Side-chain changes in an antibody Fv against Vibrio acyl carrier protein

Target, acyl carrier protein from Vibrio: MNDSQVFQLIKDAMVELFELDPNDVVLDAHIVDDLELDSIDAVDLIVHLQRQTDIKIKPEEFKSVRRVEDIVAVVLSLVETAEA

Starting Fv, numbered sequentially along each chain: VH: EVQLQESGPSLVKPSQTLSLTCSVTGDSVTSGEWSWIRKFPGNKLEYMGYIESDGSTLYHPSLKSRISITRDTSKNQHYLQLSSVTTEDTATYYCANRGLDYWGEGTLVTVSA VL: DIVLTQSPATLSVTPGDSVSLSCRASQSVHFLLHWYQQKSHESPRLLIKYANELESGIPSRFSGSGSGTDFTLSINSVETEDFGMYFCQQSVNHLFTFGGGTKLEIK

Predicted starting complex, target first:
Amino acid sequence: MNDSQVFQLIKDAMVELFELDPNDVVLDAHIVDDLELDSIDAVDLIVHLQRQTDIKIKPEEFKSVRRVEDIVAVVLSLVETAEA
Amino acid sequence: EVQLQESGPSLVKPSQTLSLTCSVTGDSVTSGEWSWIRKFPGNKLEYMGYIESDGSTLYHPSLKSRISITRDTSKNQHYLQLSSVTTEDTATYYCANRGLDYWGEGTLVTVSA
Amino acid sequence: DIVLTQSPATLSVTPGDSVSLSCRASQSVHFLLHWYQQKSHESPRLLIKYANELESGIPSRFSGSGSGTDFTLSINSVETEDFGMYFCQQSVNHLFTFGGGTKLEIK
């Protein structure tokens, strides 16, 4: 998967799971301040993304996540590791 | 429009603590993530660290033992403290938001005996 | 540590020339690479975000390209106000790093 595909996957997941406006899910959107998501939402997203990608995602990999772009970077790194 | 302004002493003696204030004005940015960056003579930029909306911080590893970034959200201010300074800490210091799309004007701090 | 290496260090041009500035990362930064301009006595100004997204208010003669480890900032027909320093910056791992800069100067 490339950068654009991963971003779109994450955006679609966030829109579906949290009923967000697609126009609000931009790379520099702050998860808490802009999208009003919390730690329970983070668990839901992880479970959803694991089903979609068949990639194991540990909650600690999301500890440094603050913005949508951070989620994209985590997933891209995991995809790259799994494909190696 | 968000505006940032650095303030503090322009001259600090070696071994002292450098203390700077960033004042944020403009639109209602009452919480957020705030960064400190410095530019050395010779045009080298160094990201020093930032403070999150929840108060947690992340610092450049080379500065971790000497740096403290704090804030007062009621005053819309955030602060840089850099302890045990040497002449190598002479730089222009900028505050910015985390996305680095809003920067202060910068303040030159000279470390000299 | 992700090291960003910019080249050339100095680029001397005449207004009207078209130029390209290079930024190379020591490991993949995907598309999380941004470009800044800093003129004398001014603060850095964001030009390009996410490799190729032109920031609002930046003239269309600026463009960015690349992904992974190799990135280019292009200026089509340099204007006199474009002279100054240009920095790339990566945002992959929260410890942002900057390139060493390229000085764009008048020939």

All structures and shifts in binding described here were computed, not measured.

Round 1. The first changes were heavy-chain Y50N in CDR-H2 and light-chain S91R in CDR-L3, where neither original residue made steady contact with the target. Following these changes, the Fv was predicted to bind more tightly, and it became the parent sequence. Light-chain R91 formed a salt bridge with target E69, while heavy-chain N50 still had no partner. Elsewhere, light-chain H30 gained a hydrogen bond to target S77, heavy-chain R98 lost its salt bridge to target D70, and light-chain F31 lost a backbone hydrogen bond to target D3. The new charge pair was the likeliest benefit, though S91R was never tested alone.

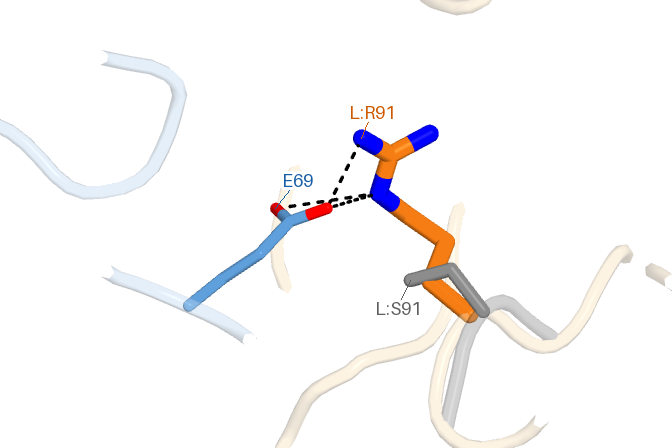
Light-chain S91R beside target E69, with the old side chain gray, the new one orange and the target blue. The close-ups each come from a single predicted structure, whose polar contacts are dashed; only those that persist from model to model count as bonds in the text.

Round 2. Heavy-chain E33N (CDR-H1) was paired with light-chain H30Y (CDR-L1). The glutamate had formed a salt bridge with target R67, and the histidine had rested on target L76 while hydrogen bonding to S77 and E80. The pair had essentially no effect on predicted binding and was not kept. Heavy-chain N33 only grazed target H30 and R67, and heavy-chain E52 lost its salt bridge with target R66. The tyrosine retained the histidine's partners, although a gain there could have masked a loss on the heavy chain.

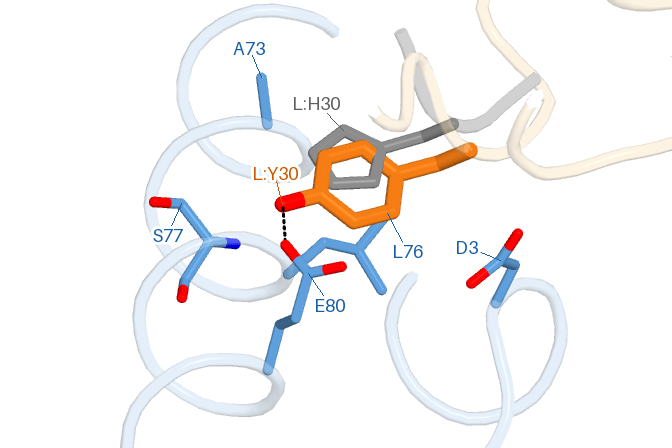
Light-chain H30Y with target L76, S77 and E80.

Round 3. Heavy-chain S53T (CDR-H2) came with light-chain F31I and L32I (CDR-L1). The serine had hydrogen bonded to target D33, the phenylalanine had nestled against target D3, L27, V72 and L76, and the leucine had touched target A73. So changed, the Fv was predicted to bind far less readily and was dropped. No reliable pose emerged. Losing the ring from a largely hydrophobic patch was a plausible cause, but the three changes could not be separated.

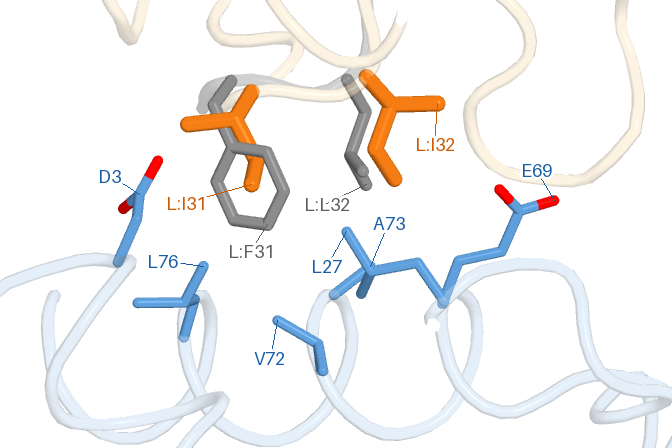
Light-chain F31I and L32I with target L27, V72, A73 and L76.

Round 4. Heavy-chain E33K alone reversed the charge of a residue paired with target R67. With this lysine, the complex was expected to be far less stable, so the parent sequence stood. The variant could not be placed with confidence. Heavy-chain R98 had started out near target R67 too, so another positive charge probably brought too much repulsion.

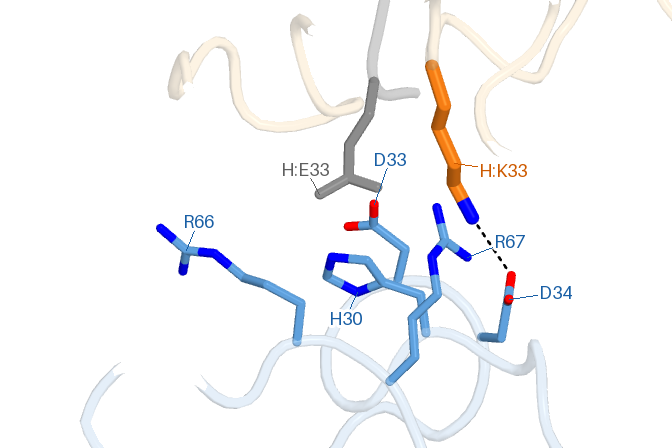
Heavy-chain E33K with target H30, D33, R66 and R67.

Round 5. Light-chain F31K replaced the ring lying against target D3, L27, V72 and L76. After this change, predicted binding was far weaker, and the variant was set aside. There was no dependable structure to inspect. Lysine likely fitted poorly among leucines and valine, since burying its charge means giving up favorable contact with water.

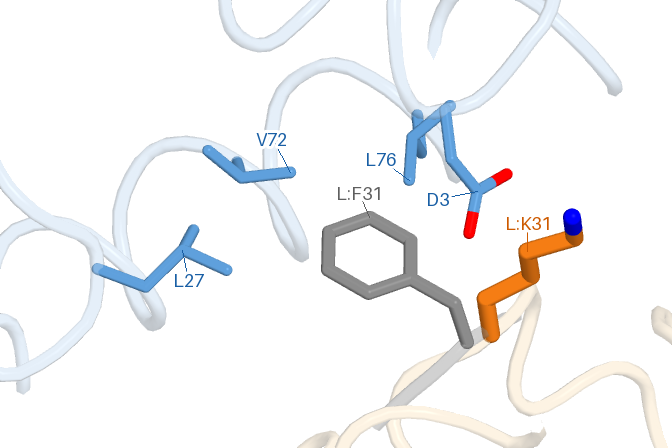
Light-chain F31K with target D3, L27, V72 and L76.

Round 6. Heavy-chain E33Q swapped the glutamate paired with target R67 for a neutral side chain of similar size. It left computed binding about the same and was not carried forward. Glutamine hydrogen bonded to target R67, and light-chain F31 regained its backbone hydrogen bond to target D3. The salt bridge thus looked dispensable, suggesting that round 4 had suffered mainly from the added positive charge.

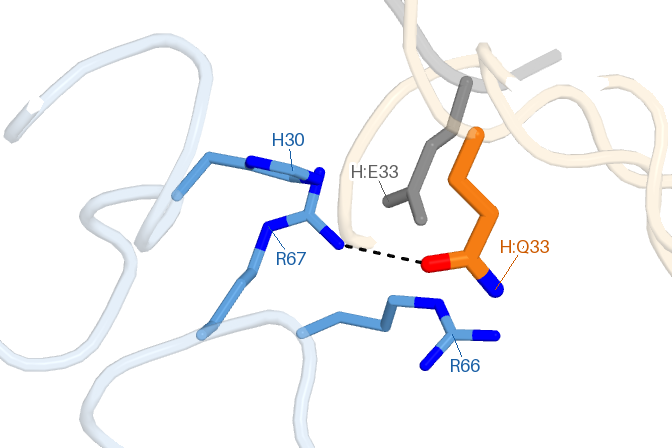
Heavy-chain E33Q with target H30, R66 and R67.

Round 7. Heavy-chain G99L added a side chain in CDR-H3, where glycine had made no lasting target contact. Carrying the leucine, the Fv was predicted to bind more readily and became the parent sequence. Leucine lay against target R67, whose long aliphatic stem can offer a nonpolar surface. That packing apparently outweighed two losses: the salt bridge from heavy-chain R98 to target E69, and the packing of light-chain L32 against target A73.

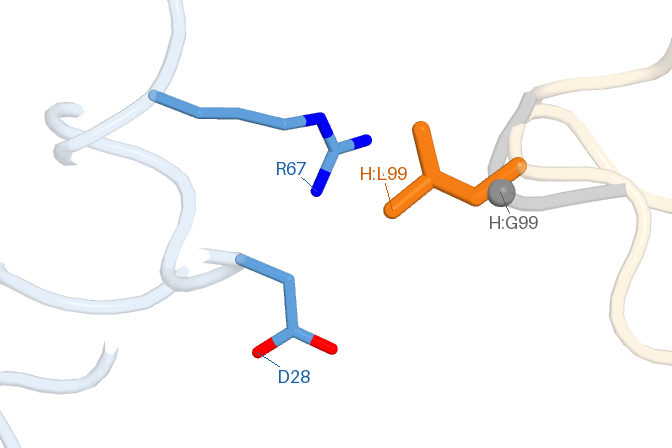
Heavy-chain G99L with target D28 and R67.

Round 8. Light-chain S28T (CDR-L1) was combined with light-chain Y50I (CDR-L2). The serine had only brushed target E80, whereas the tyrosine had leaned on target L27 and hydrogen bonded to E69. With both changes, the modelled complex was far less stable, and neither was kept. No convincing pose was found. Y50I was the stronger suspect, because isoleucine has neither tyrosine's reach nor its hydroxyl.

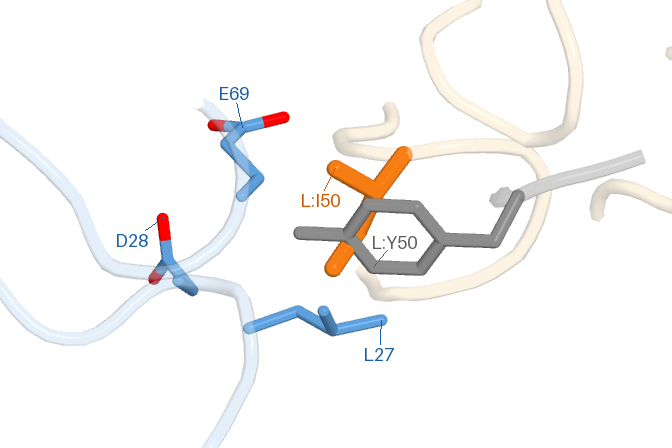
Light-chain Y50I with target L27, D28 and E69.

Round 9. Heavy-chain E33K was tried on the parent sequence that now carried heavy-chain L99. Here the glutamate had paired with target R67 while sitting close to the like-charged target D33. Following the change, the Fv was predicted to bind far less tightly and was discarded. It adopted a different pose, with the lysine against target S39. Excess positive charge around target R67 may again have disfavored the original site.

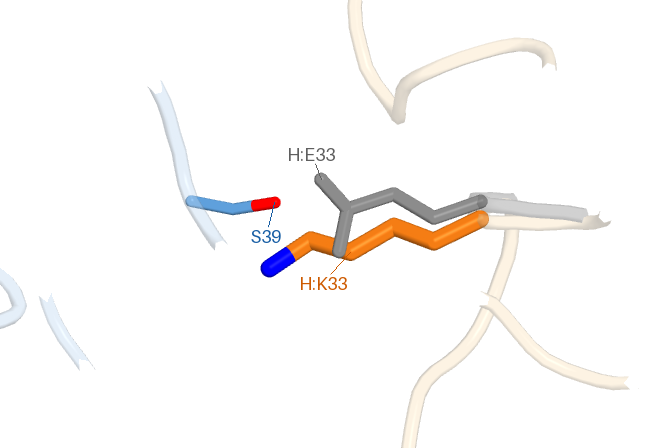
Heavy-chain E33K with target S39, the parent overlaid on the variant's pose.

Round 10. Light-chain L32Y and Y50Q replaced a leucine that skimmed target E69 and A73 and the tyrosine that engaged target L27 and E69. Together they greatly weakened predicted binding, leaving the parent sequence in place. The pose was too uncertain to read. Glutamine may have lacked the ring's packing surface, or the new tyrosine may have crowded the target helix.

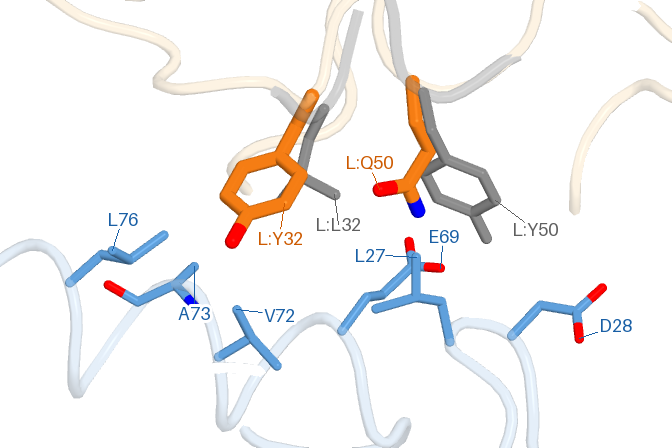
Light-chain L32Y and Y50Q, overlaid on the parent's pose, with target L27, E69 and A73.

Round 11. Heavy-chain E33A, E52D and S53T altered the residues that formed salt bridges to target R67 and R66 and a hydrogen bond to target D33, respectively. The resulting Fv was predicted to bind far less readily and was not retained. In its new pose, heavy-chain A33 grazed target S39, heavy-chain D52 hydrogen bonded to that serine near the like-charged target D38, and the threonine had no steady partner. Disturbing three neighboring polar contacts at once probably cost the heavy chain its foothold.

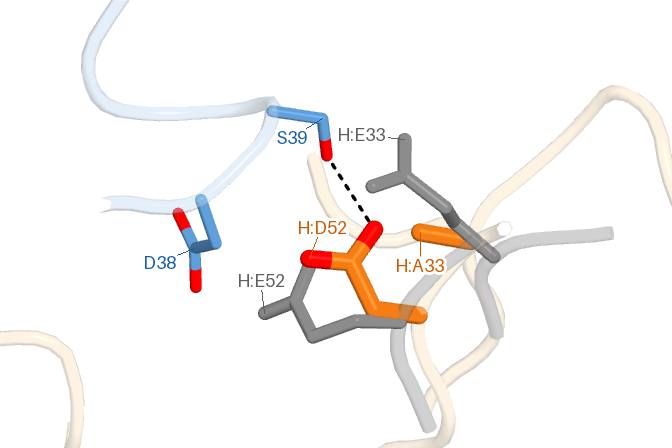
Heavy-chain E52D and E33A with target D38 and S39, the parent overlaid on the variant's pose.

Round 12. Light-chain F31W enlarged the aromatic side chain seated among target D3, L27, V72 and L76. With tryptophan, the complex was expected to be far less stable, and the change was rejected. The Fv sat differently, with the indole against target L17, V47, H48 and R51. The original patch seemed to select for size and shape as well as hydrophobicity.

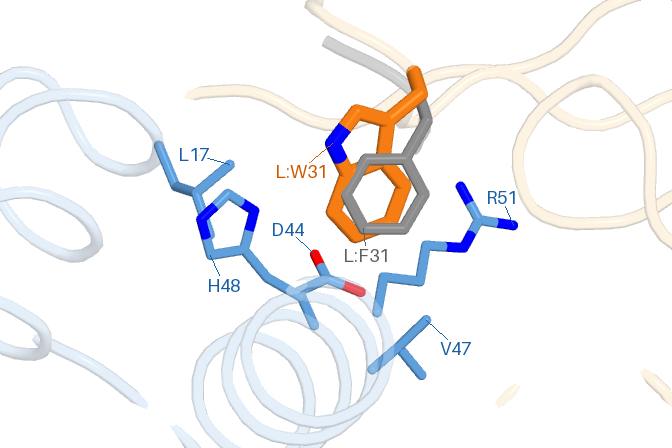
Light-chain F31W with target L17, V47, H48 and R51, the parent overlaid on the variant's pose.

Round 13. Heavy-chain S31N (CDR-H1) and L99D came with light-chain Y50K. The serine had no regular partner, the leucine had covered target R67, and the tyrosine had contacted target L27 and E69. After these changes, predicted binding was far weaker, so none was kept. No trustworthy pose resulted. Aspartate near arginine and lysine near glutamate looked complementary on paper, but presumably could not replace the lost packing.

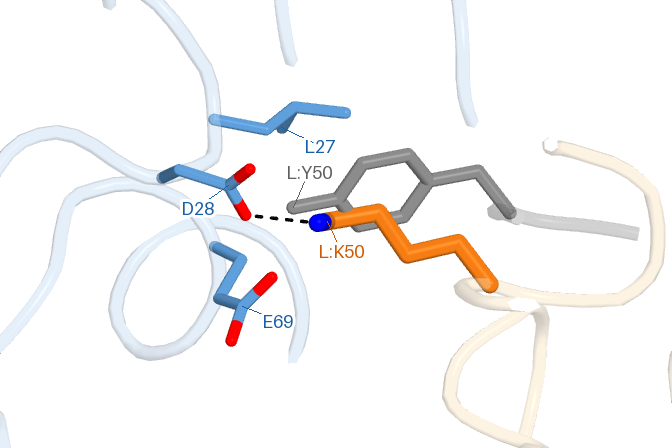
Light-chain Y50K with target L27, D28 and E69.

Round 14. Heavy-chain S31R and E52L were joined by light-chain F31Y. The serine had been unengaged, the glutamate had paired with target R66, and the phenylalanine had occupied the patch around target V72. The combination sharply weakened computed binding and was dropped. The pose changed, leaving the arginine just touching target S39, the leucine against target D38, and the tyrosine against target H48 and R51, hydrogen bonded to H48. Either the lost salt bridge or a hydroxyl in the hydrophobic patch could have been responsible.

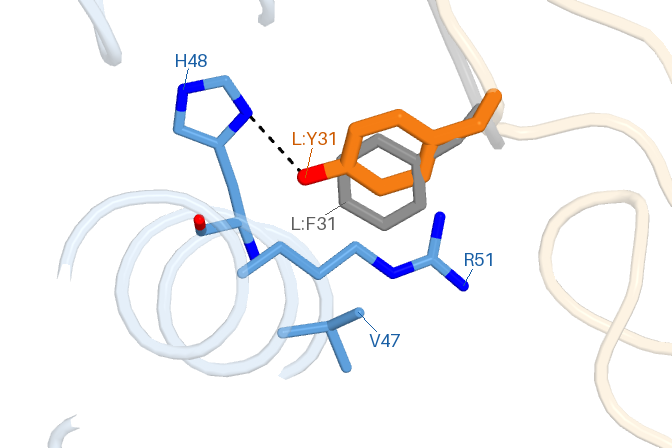
Light-chain F31Y with target V47, H48 and R51, the parent overlaid on the variant's pose.

Round 15. Heavy-chain E52Q, S53H and L99K changed the partners of target R66, D33 and R67, respectively. Bearing all three, the Fv was predicted to bind far less readily, and the parent sequence stayed. Yet the glutamine and heavy-chain N50 hydrogen bonded to target R66, the histidine hydrogen bonded to target D33, and the lysine formed a salt bridge with target D28. These contacts did not explain so large a drop, although losing the salt bridge to target R66 and the leucine's packing may have contributed.

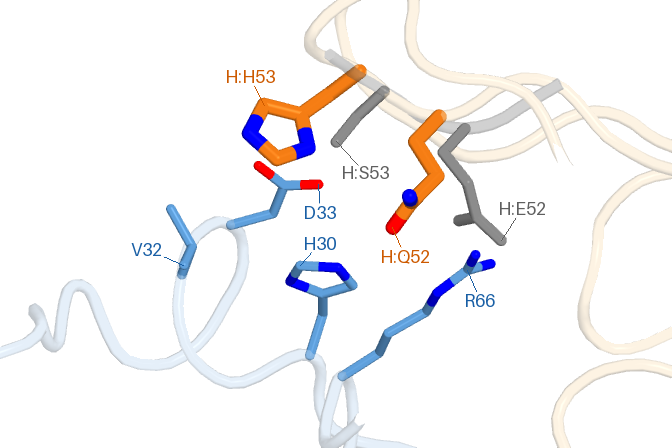
Heavy-chain S53H and E52Q with target H30, D33 and R66.

Round 16. Heavy-chain S53P and S56H replaced two CDR-H2 serines, the first hydrogen bonded to target D33 and the second lightly touching target R66. With this pair, the modelled complex was far less stable, and the variant was set aside. Its placement was uncertain. Proline cannot donate that hydrogen bond and may have distorted the loop, though the histidine's bulk could also have mattered.

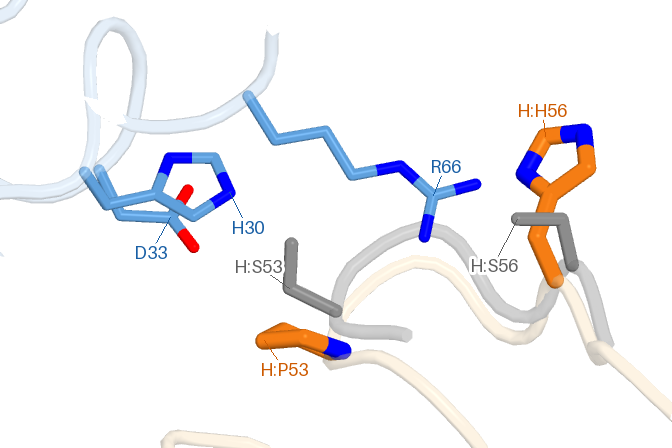
Heavy-chain S53P and S56H, overlaid on the parent's pose, with target H30, D33 and R66.

Round 17. Heavy-chain E33K and R98D came with light-chain S28T. The glutamate had paired with target R67 close to target D33, the arginine had only grazed target R67, and the serine had brushed target E80. Following these changes, the Fv was predicted to bind more tightly and became the parent sequence. Heavy-chain D98 took over the salt bridge to target R67. Heavy-chain K33, though still near that arginine, paired with target D33 and lay against target H30. Heavy-chain N50 and E52 gained hydrogen bonds to target R66 and H30, respectively, and heavy-chain L99 added packing against target D28. Since E33K alone had twice fared badly, R98D probably balanced the charges enough to make the lysine useful, although it was not tested separately. Light-chain T28 still only brushed target E80.

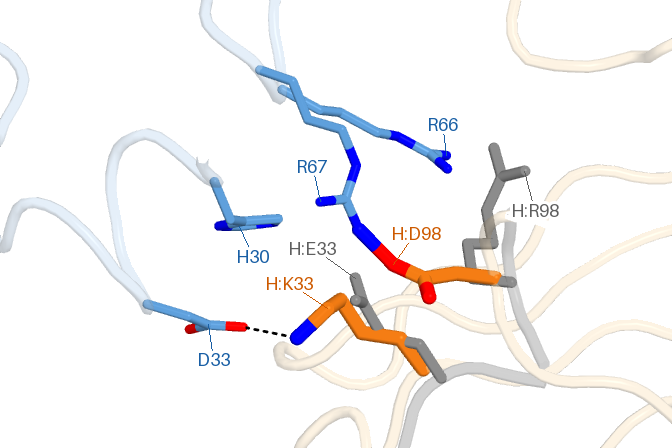
Heavy-chain E33K and R98D with target H30, D33, R66 and R67.

The round 17 design was the best overall, with a confidently modelled interface and far better predicted binding than the start. It carried heavy-chain E33K, Y50N, R98D and G99L, plus light-chain S28T and S91R.

Final sequence: VH: EVQLQESGPSLVKPSQTLSLTCSVTGDSVTSGKWSWIRKFPGNKLEYMGNIESDGSTLYHPSLKSRISITRDTSKNQHYLQLSSVTTEDTATYYCANDLLDYWGEGTLVTVSA VL: DIVLTQSPATLSVTPGDSVSLSCRASQTVHFLLHWYQQKSHESPRLLIKYANELESGIPSRFSGSGSGTDFTLSINSVETEDFGMYFCQQRVNHLFTFGGGTKLEIK

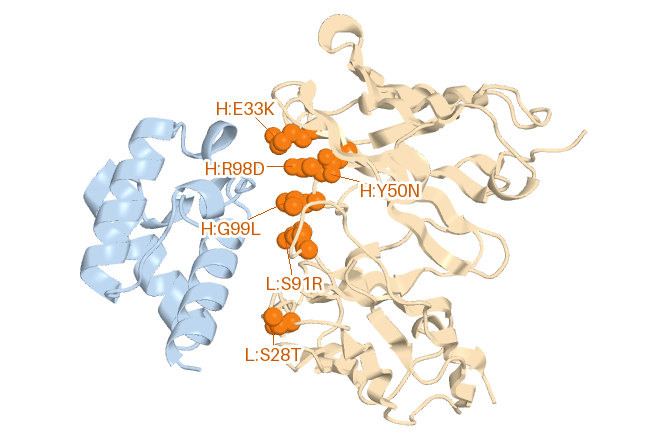
The whole final complex, with the target pale blue, the Fv pale orange and side chains that differ from the start as orange spheres.

On the light chain, the predictions favored phenylalanine at position 31 against target L27, V72 and L76, tyrosine at 50 spanning target L27 and E69, and arginine at 91 paired with target E69. Light-chain position 30 appeared to accept either histidine or tyrosine beside target L76, S77 and E80.

On the heavy chain, they favored a matched set of charges: E52 facing target R66, D98 facing target R67, and K33 facing target D33. Heavy-chain S53 supplied a small hydrogen bond donor for target D33, and heavy-chain L99 supplied nonpolar packing against target R67.

The clearest things to avoid, by these predictions, were lysine or tryptophan at light-chain 31, and lysine at heavy-chain 33 while heavy-chain 98 remained arginine. Every variant that replaced light-chain L32 or Y50, or heavy-chain E52, S53 or L99, also had far weaker predicted binding, but those changes always came in groups, so their individual costs remained uncertain.